Designing an Antibody Against an Acyl Carrier Protein

The target is an acyl carrier protein from Actinomycetes: MSTDTIEAVRGVVAQHAALERDPATLAPDDDLFDAGMTSHRSVNLMMALEEELDVEFPDSALTRETFTSLRSIATAVDQVRG

The starting antibody Fv, with heavy (HC) and light (LC) chains each numbered sequentially, is: VH: EVQLVESGGGLVQPGGSLRLSCAASGFTFSDYFMSWVRQAPGKGLEWVSVILDNGITNYADSVKGRFTISRHNSKNTLYLQMNSLRAEDTAVYYCARLEDEDDVWGQGTTVTVSS VL: DIVMTQSPSFLSASVGDRVTITCRASQGNAIYLAWYQQKPGKAPKLLIYAADKLASGVPSRFSGSGSGTEFTLTISSLQPEDFATYYCQQETFKLPTTFGQGTKLEIK

Predicted starting complex, target first:
Amino acid sequence: MSTDTIEAVRGVVAQHAALERDPATLAPDDDLFDAGMTSHRSVNLMMALEEELDVEFPDSALTRETFTSLRSIATAVDQVRG
Amino acid sequence: EVQLVESGGGLVQPGGSLRLSCAASGFTFSDYFMSWVRQAPGKGLEWVSVILDNGITNYADSVKGRFTISRHNSKNTLYLQMNSLRAEDTAVYYCARLEDEDDVWGQGTTVTVSS
Amino acid sequence: DIVMTQSPSFLSASVGDRVTITCRASQGNAIYLAWYQQKPGKAPKLLIYAADKLASGVPSRFSGSGSGTEFTLTISSLQPEDFATYYCQQETFKLPTTFGQGTKLEIK
């Protein structure tokens, strides 16, 4: 897993997830839903990730578990890239 | 106080058209996804459509091509344009903000499609 | 469309009983699962969100569990005011929202 991918994901989260805390303070495994991301914000985040990182998530990656943390998202992005 | 108030329901002939409105108050309307959910007499809840805060829309298969959801954010209003109405569209139509722990439903407006 | 199937469709139970309602999804790509209570002539009321979290003001006798394609609503000790119809609702990242067909709960 690239730390560059985690940091790219952090940047998108900062703009789109509407968290209750500063995204710079998130550890890679911190739970984003516990940090205030709602299910609808996670839909917005998914769309923003696809657009900004130029990826298309397969249906198998579109789960709550994938969008639980910076690391789980970054893992899915790296898997799509290949 | 968060409120949703639907209007525009009524009796219409098959093949006709009707536009529903939903007035929102007490929250920042432009920040939320908004939905229509309907319930035919004696039947269960059926999701109809959603419009996202960014304007993206989706529809149940039963209404695709006939119904159009839209929003006017500066007026805090959600709309449902219903065309080519059929008897099976007869229902109470609810406007809803379906947000995780904090959903809000209107009281509903009744649409009856009958000759 | 994703199909949500509730079981049972109809349930008769006594005050004090433990009641369990099950919801199955035809596909397991949910980001969100909720349970609603609806009484005649009223809009639905949220009971459980995110599969297992209790909504504000909802009595603790209500609980939810499950993941993937199978979810359960439990009422631990049925009260007279729990006579209602119950719906599950699922939302996915592709934005189809689906309700189960409902479970009508009657008090014996």
């Amino acid at each position: 897993m690239s730390t560059d991918t985690i940091e790219a994901v952090r940047g998108v989260v900062a703009q789109h997830a509407a968290l209750e805390r500063d995204p710079a303070t998130l550890a890679p495994d911190d739970d984003l839903f516990d940090a205030g991301m709602t299910s609808h914000r996670s839909v917005n985040l998914m769309m923003a990730l696809e657009e900004e990182l130029d990826v298309e998530f397969p249906d198998s990656a579109l789960t709550r578990e994938t969008f639980t943390s910076l690391r789980s998202i970054a893992t899915a992005v790296d898997q799509v890239r290949g | 106080e968060v409120q949703l108030v639907e209007s525009g329901g009524g009796l219409v002939q098959p093949g006709g058209s009707l536009r529903l409105s939903c007035a929102a108050s007490g929250f920042t309307f432009s920040d939320y996804f908004m939905s229509w959910v309907r319930q035919a007499p004696g039947k269960g809840l059926e999701w109809v459509s959603v419009i996202l805060d960014n304007g993206i829309t989706n529809y149940a298969d039963s209404v695709k091509g006939r119904f159009t959801i839209s929003r006017h954010n500066s007026k805090n209003t959600l709309y449902l344009q219903m065309n080519s109405l059929r008897a099976e569209d007869t229902a109470v139509y609810y406007c809803a903000r379906l947000e995780d722990e904090d959903d809000v439903w209107g009281q509903g407006t009744t649409v009856t499609v009958s000759s | 469309d994703i199909v949500m199937t509730q079981s049972p469709s109809f349930l008769s139970a006594s005050v004090g009983d433990r009641v369990t309602i099950t919801c199955r999804a035809s596909q397991g790509n949910a980001i969100y699962l909720a349970w609603y209570q609806q009484k005649p002539g009223k809009a639905p009321k949220l009971l459980i969100y995110a599969a297992d979290k209790l909504a504000s003001g909802v009595p603790s006798r209500f609980s939810g569990s499950g993941s993937g394609t199978e979810f359960t609503l439990t009422i631990s000790s049925l009260q007279p005011e729990d006579f209602a119809t119950y719906y599950c609702q699922q939302e996915t990242f592709k934005l189809p929202t689906t309700f189960g067909q409902g479970t009508k709960l009657e008090i014996k």

All structures and binding effects described here come from computation, not from measurement.

The first round makes LC G28L, in CDR-L1, and LC P96T, in CDR-L3, and the pair is predicted to stabilize the complex. Neither position holds a steady contact with the target before or after, although LC Glu91 now rests against target His40. Replacing glycine and proline can alter a loop's shape, but the contacts offer little explanation for the gain. This design becomes the template, the best so far, on which further edits are made and judged.

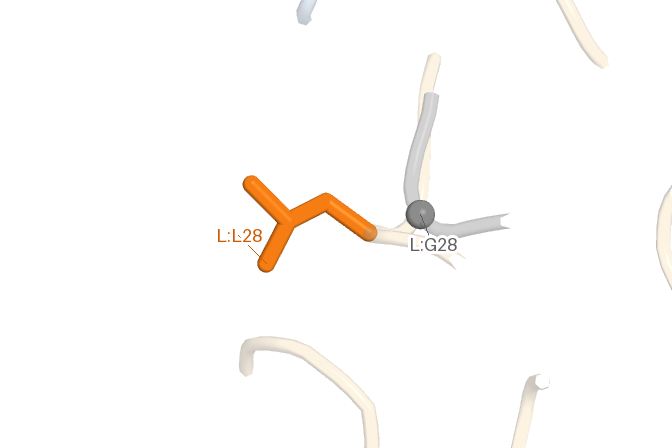
LC G28L, with no target residue near enough to draw; close-ups show old side chains in gray, new ones in orange and target residues in blue. Each close-up shows one of several predicted models, with close polar atoms joined by dashes; the description keeps to bonds found in a majority of the models.

With HC D31K and HC F33R, both in CDR-H1, predicted affinity falls. The backbone of HC Asp31 hydrogen-bonds to target Arg41, which the lysine only grazes. The HC Phe33 ring covers target His40, Val43 and Asn44, whereas arginine keeps only His40, adding a hydrogen bond to its backbone. Lost ring contact and added positive charge near Arg41 are both plausible costs. The template is unchanged.

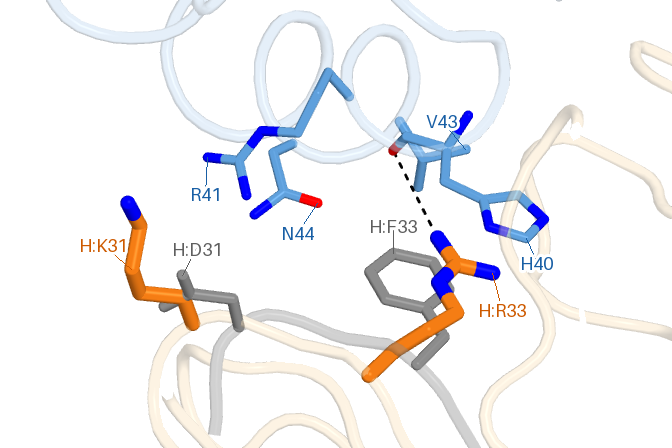
HC F33R and HC D31K with target His40, Arg41, Val43 and Asn44.

The next round pairs HC D53T, in CDR-H2, with HC E99T, in CDR-H3, and gives a far poorer predicted binder. HC Asp53 forms a salt bridge with target Arg41 and a hydrogen bond with Asn44, while HC Glu99 hydrogen-bonds to target Thr38 and His40. Threonine, short and uncharged, preserves none of these bonds at either site. The carboxylates appear to be anchors, though their separate contributions are unknown, and both stay.

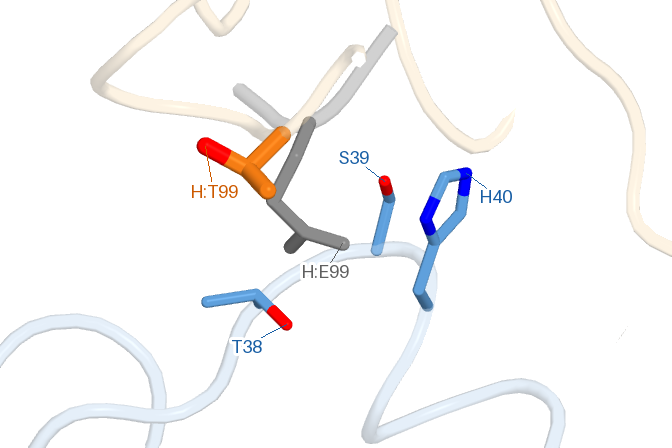
HC E99T with target Thr38, Ser39 and His40.

HC F33W together with LC I31V, in CDR-L1, comes out ahead in the prediction. Tryptophan covers the same target residues as phenylalanine and adds a hydrogen bond to Asn44, which its ring NH makes possible. LC Val31 keeps the contact with target Ser39 and the backbone hydrogen bond to Arg64, and also meets Val43. Either edit may supply the gain, which comes even though HC Asp31 loses its bond to target Arg41. Both enter the template.

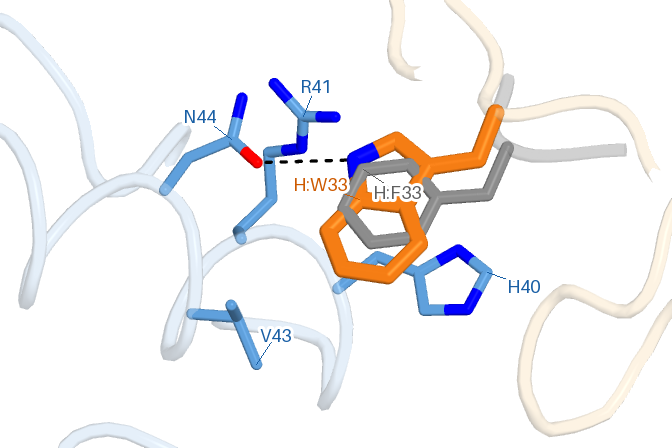
HC F33W with target His40, Arg41, Val43 and Asn44.

For HC D53K and LC F93A, the predicted effect is strongly negative. Lysine reverses the charge facing target Arg41 and makes no lasting contact. In CDR-L3, LC Phe93 lies in a largely hydrophobic patch formed by target Val43, Met46, Leu62, Thr63, Arg64 and Phe67, of which alanine reaches only Leu62. The design probably suffers both from the broken salt bridge and from the vacated patch, and it is dropped.

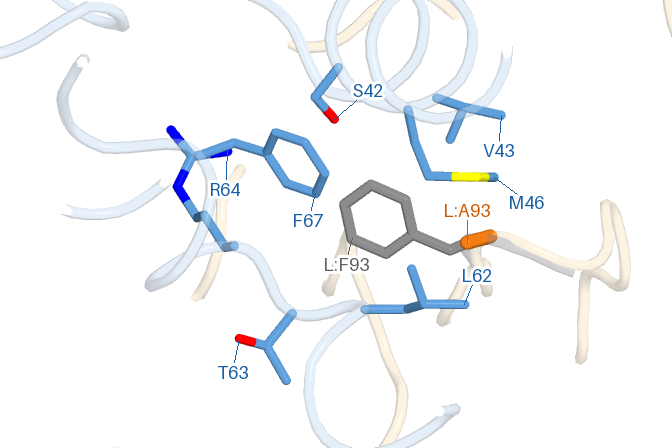
LC F93A with the target patch around Val43, Met46, Leu62 and Phe67.

HC N54Q, in CDR-H2, and HC L98R, in CDR-H3, leave predicted affinity about level. HC position 54 stays at the fringe, with glutamine only brushing target Asn44 and Met47. HC Arg98 lacks the backbone hydrogen bond that leucine makes to target His40, while HC Glu99 shifts its bond to the His40 backbone. The interface seems to absorb these small rearrangements, and the template stays as it is.

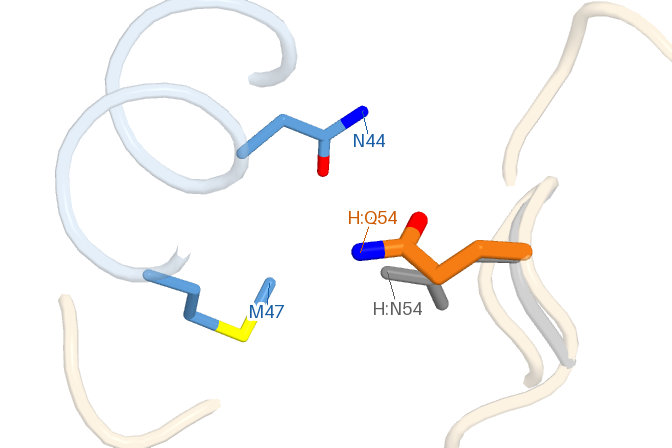
HC N54Q with target Asn44 and Met47.

Combining HC W33T with LC F93M is predicted to destabilize the complex severely. Threonine retains target His40 but gives up Val43 and Asn44. Methionine still reaches the hydrophobic target residues Val43, Met46, Leu62 and Phe67, but loses Thr63 and Arg64. A flexible chain may fill this patch less well than a flat ring, although the loss of the tryptophan could account for much of the decline. Neither edit is kept.

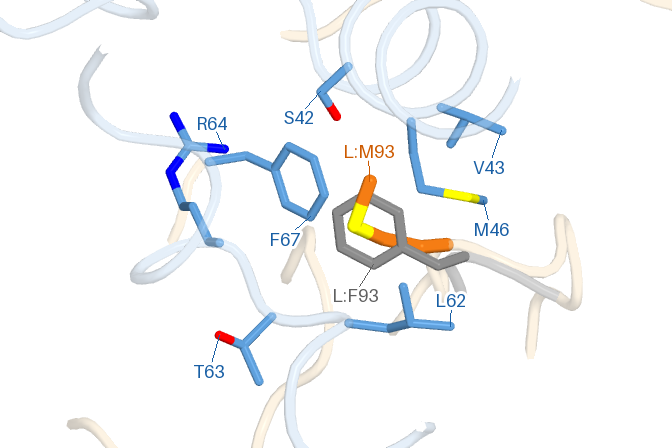
LC F93M with the target patch around Val43, Met46, Leu62 and Phe67.

A round in CDR-H2, HC L52W with HC N54H, comes out far behind in the prediction. HC Leu52 lies against target Met47, and tryptophan extends this contact to Val43, while the histidine has no stable partner. Between them, HC Asp53 loses its hydrogen bond to target Asn44. Bulkier neighbors may push the aspartate out of position, so that added contact does not mean a better fit. The template stands.

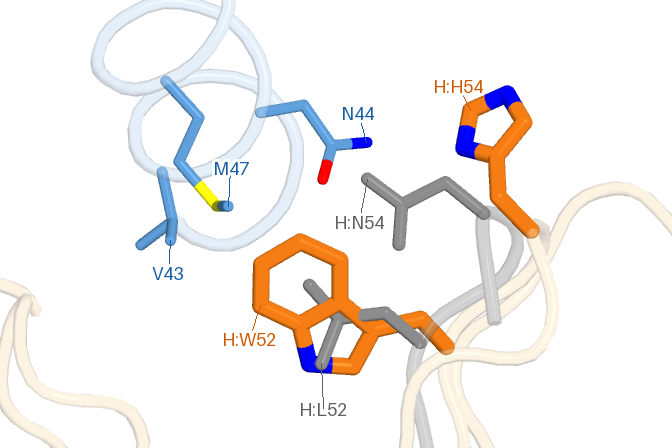
HC L52W and HC N54H with target Val43, Asn44 and Met47.

The predicted effect of LC Y32W, in CDR-L1, and LC F93W is roughly neutral. LC Trp32 touches target Ser39 as tyrosine does. LC Trp93 occupies the hydrophobic patch, trading target Arg64 for Ser42 and adding a hydrogen bond to the Leu62 backbone, but LC Val31 loses its bond to Arg64. The patch seems to accept another aromatic ring, with gains and losses perhaps cancelling. The edits are not carried forward.

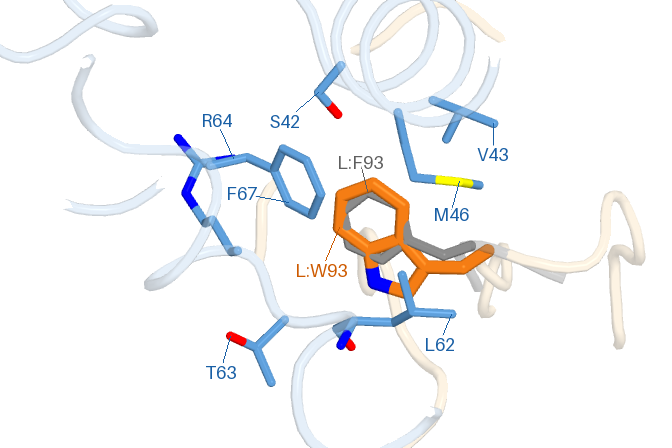
LC F93W with target Ser42, Val43, Met46, Leu62, Arg64 and Phe67.

Predicted affinity falls sharply with HC D100Y, in CDR-H3, and LC L95F, in CDR-L3. HC Asp100 sits against target Thr38 and Ser39 and hydrogen-bonds to both the side chain and backbone of Ser39. Tyrosine merely leans on Ser39. LC Phe95 gains contact with target Val43 and Met47, but the salt bridge from HC Asp53 to target Arg41 disappears. New hydrophobic contact apparently cannot repay the lost polar bonds, and the pair is discarded.

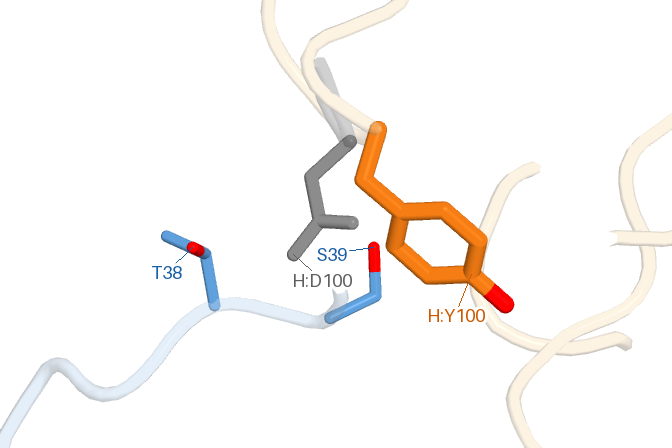
HC D100Y with target Thr38 and Ser39.

HC E99M with LC L28F yields a much poorer predicted binder. Methionine resembles glutamate in length but cannot reproduce its hydrogen bonds to target Thr38 and His40, and it only skims Thr38. LC position 28 has no steady target contact with either residue. The missing carboxylate is therefore the likelier cause, in agreement with the threonine round. The template is retained.

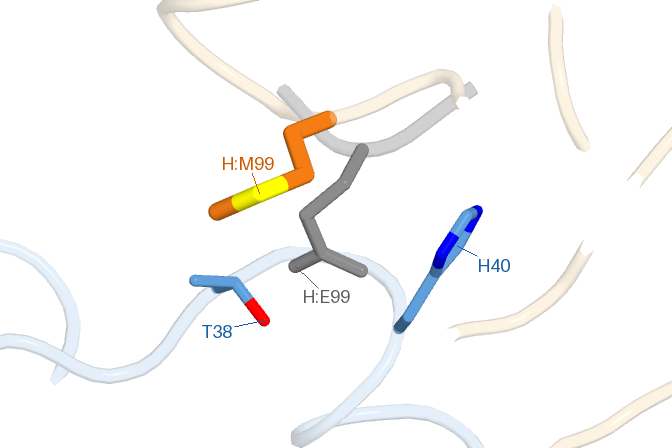
HC E99M with target Thr38 and His40.

With HC E99D and LC Y32D, predicted affinity rises. The shorter HC Asp99 keeps the hydrogen bond to target Thr38 and now bonds to the backbone of Ser39 and His40. These residues begin a helix, where exposed NH groups and the helix dipole suit a carboxylate. LC Asp32 gives up most of the tyrosine's contact with target Ser39, while HC Asp100 gains a salt bridge with target Arg64. Better backbone bonding and extra negative charge may both help, and the two edits join the template.

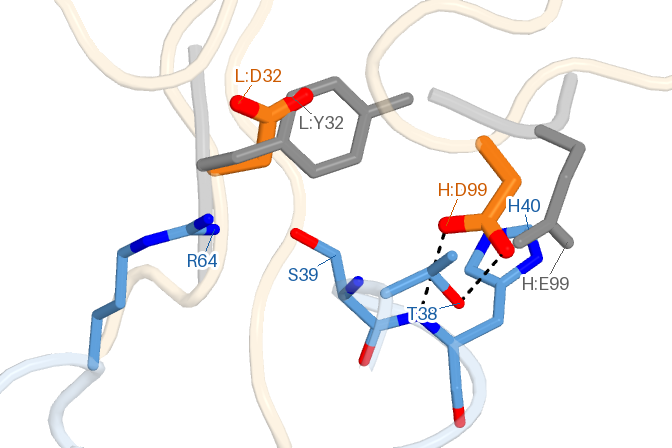
HC E99D and LC Y32D with target Thr38, Ser39, His40 and Arg64.

HC L52R and LC L28R are together predicted to destabilize the complex. HC Arg52 keeps the contact with target Met47 and adds a hydrogen bond to Asn44, but HC Asp53 loses its salt bridge with target Arg41. LC Arg28, like leucine, hardly reaches target Thr63. As with tryptophan, a larger residue at HC position 52 seems to disturb the adjacent aspartate, and the edits are set aside.

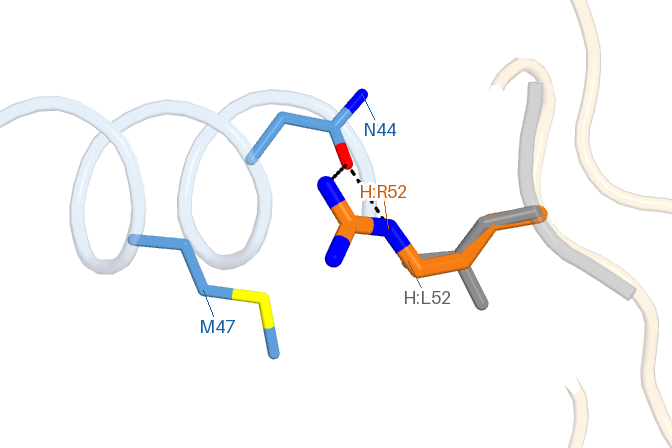
HC L52R with target Asn44 and Met47.

The combination of HC L98M and LC F93Q falls far behind in the prediction. HC Met98 preserves the backbone hydrogen bond to target His40. The polar LC Gln93, however, keeps only target Leu62 from the hydrophobic patch, and HC Asp53 and LC Ala30 lose their bonds to target Arg41 and Arg64, respectively. Removal of the aromatic ring is the more probable cause. The template does not change.

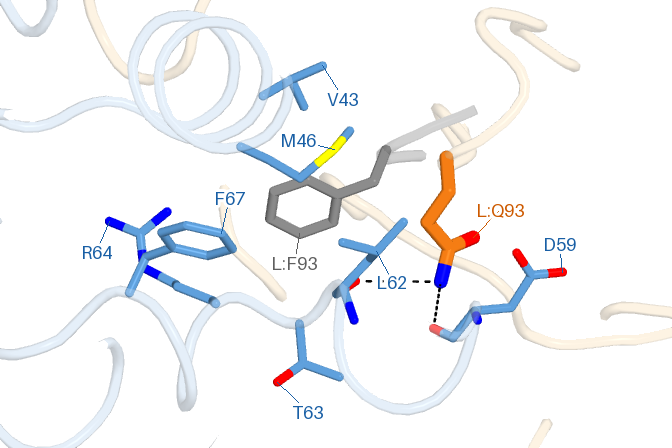
LC F93Q with the target patch around Val43, Met46, Leu62 and Phe67.

For HC L98I and HC D100G, the predicted effect is negative. Isoleucine also maintains the backbone bond to target His40, but glycine forfeits all that HC Asp100 provides, including the hydrogen bonds to target Ser39 and the salt bridge with Arg64. HC Asp99 loses its bond to the target Ser39 backbone too, suggesting that the two aspartates support each other. Neither edit is adopted.

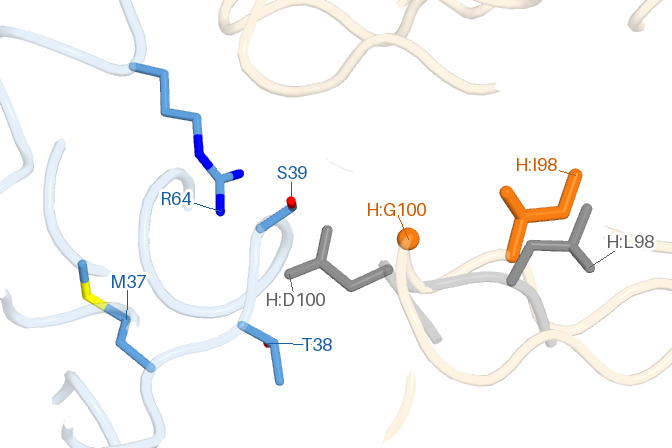
HC D100G and HC L98I with target Met37, Thr38, Ser39 and Arg64.

The best design overall carries HC F33W and E99D with LC G28L, I31V, Y32D and P96T. It is a far better predicted binder than the starting antibody, and its interface is modelled with confidence.

Its sequence is: VH: EVQLVESGGGLVQPGGSLRLSCAASGFTFSDYWMSWVRQAPGKGLEWVSVILDNGITNYADSVKGRFTISRHNSKNTLYLQMNSLRAEDTAVYYCARLDDEDDVWGQGTTVTVSS VL: DIVMTQSPSFLSASVGDRVTITCRASQLNAVDLAWYQQKPGKAPKLLIYAADKLASGVPSRFSGSGSGTEFTLTISSLQPEDFATYYCQQETFKLTTTFGQGTKLEIK

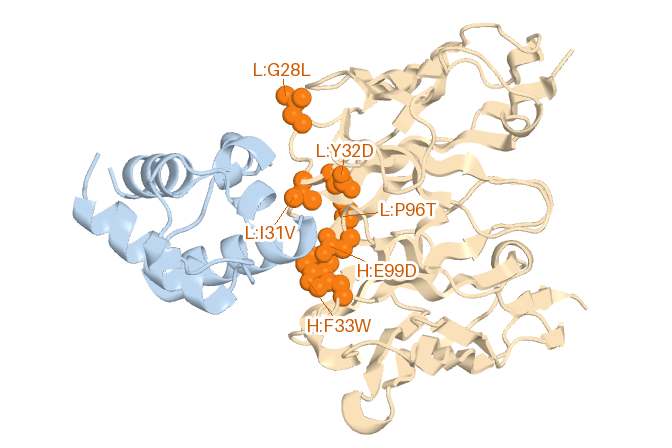
The final complex, with the target in pale blue, the antibody in pale orange and side chains that differ from the start as orange spheres.

Since the edits come in pairs, the preferences at single positions are inferences. The predictions favor carboxylates at HC positions 99 and 100, best as two aspartates, to engage target Thr38, Ser39, His40 and Arg64, and an aspartate at HC position 53 for target Arg41 and Asn44. They also favor two aromatic residues: tryptophan at HC position 33, over target His40, Val43 and Asn44, and phenylalanine or tryptophan at LC position 93, against target Val43, Met46, Leu62 and Phe67. A modest hydrophobic residue, leucine at HC position 52, suits target Met47. The predictions argue against removing these carboxylates or rings, crowding HC Asp53 with large neighbors, and placing positive charge near target Arg41.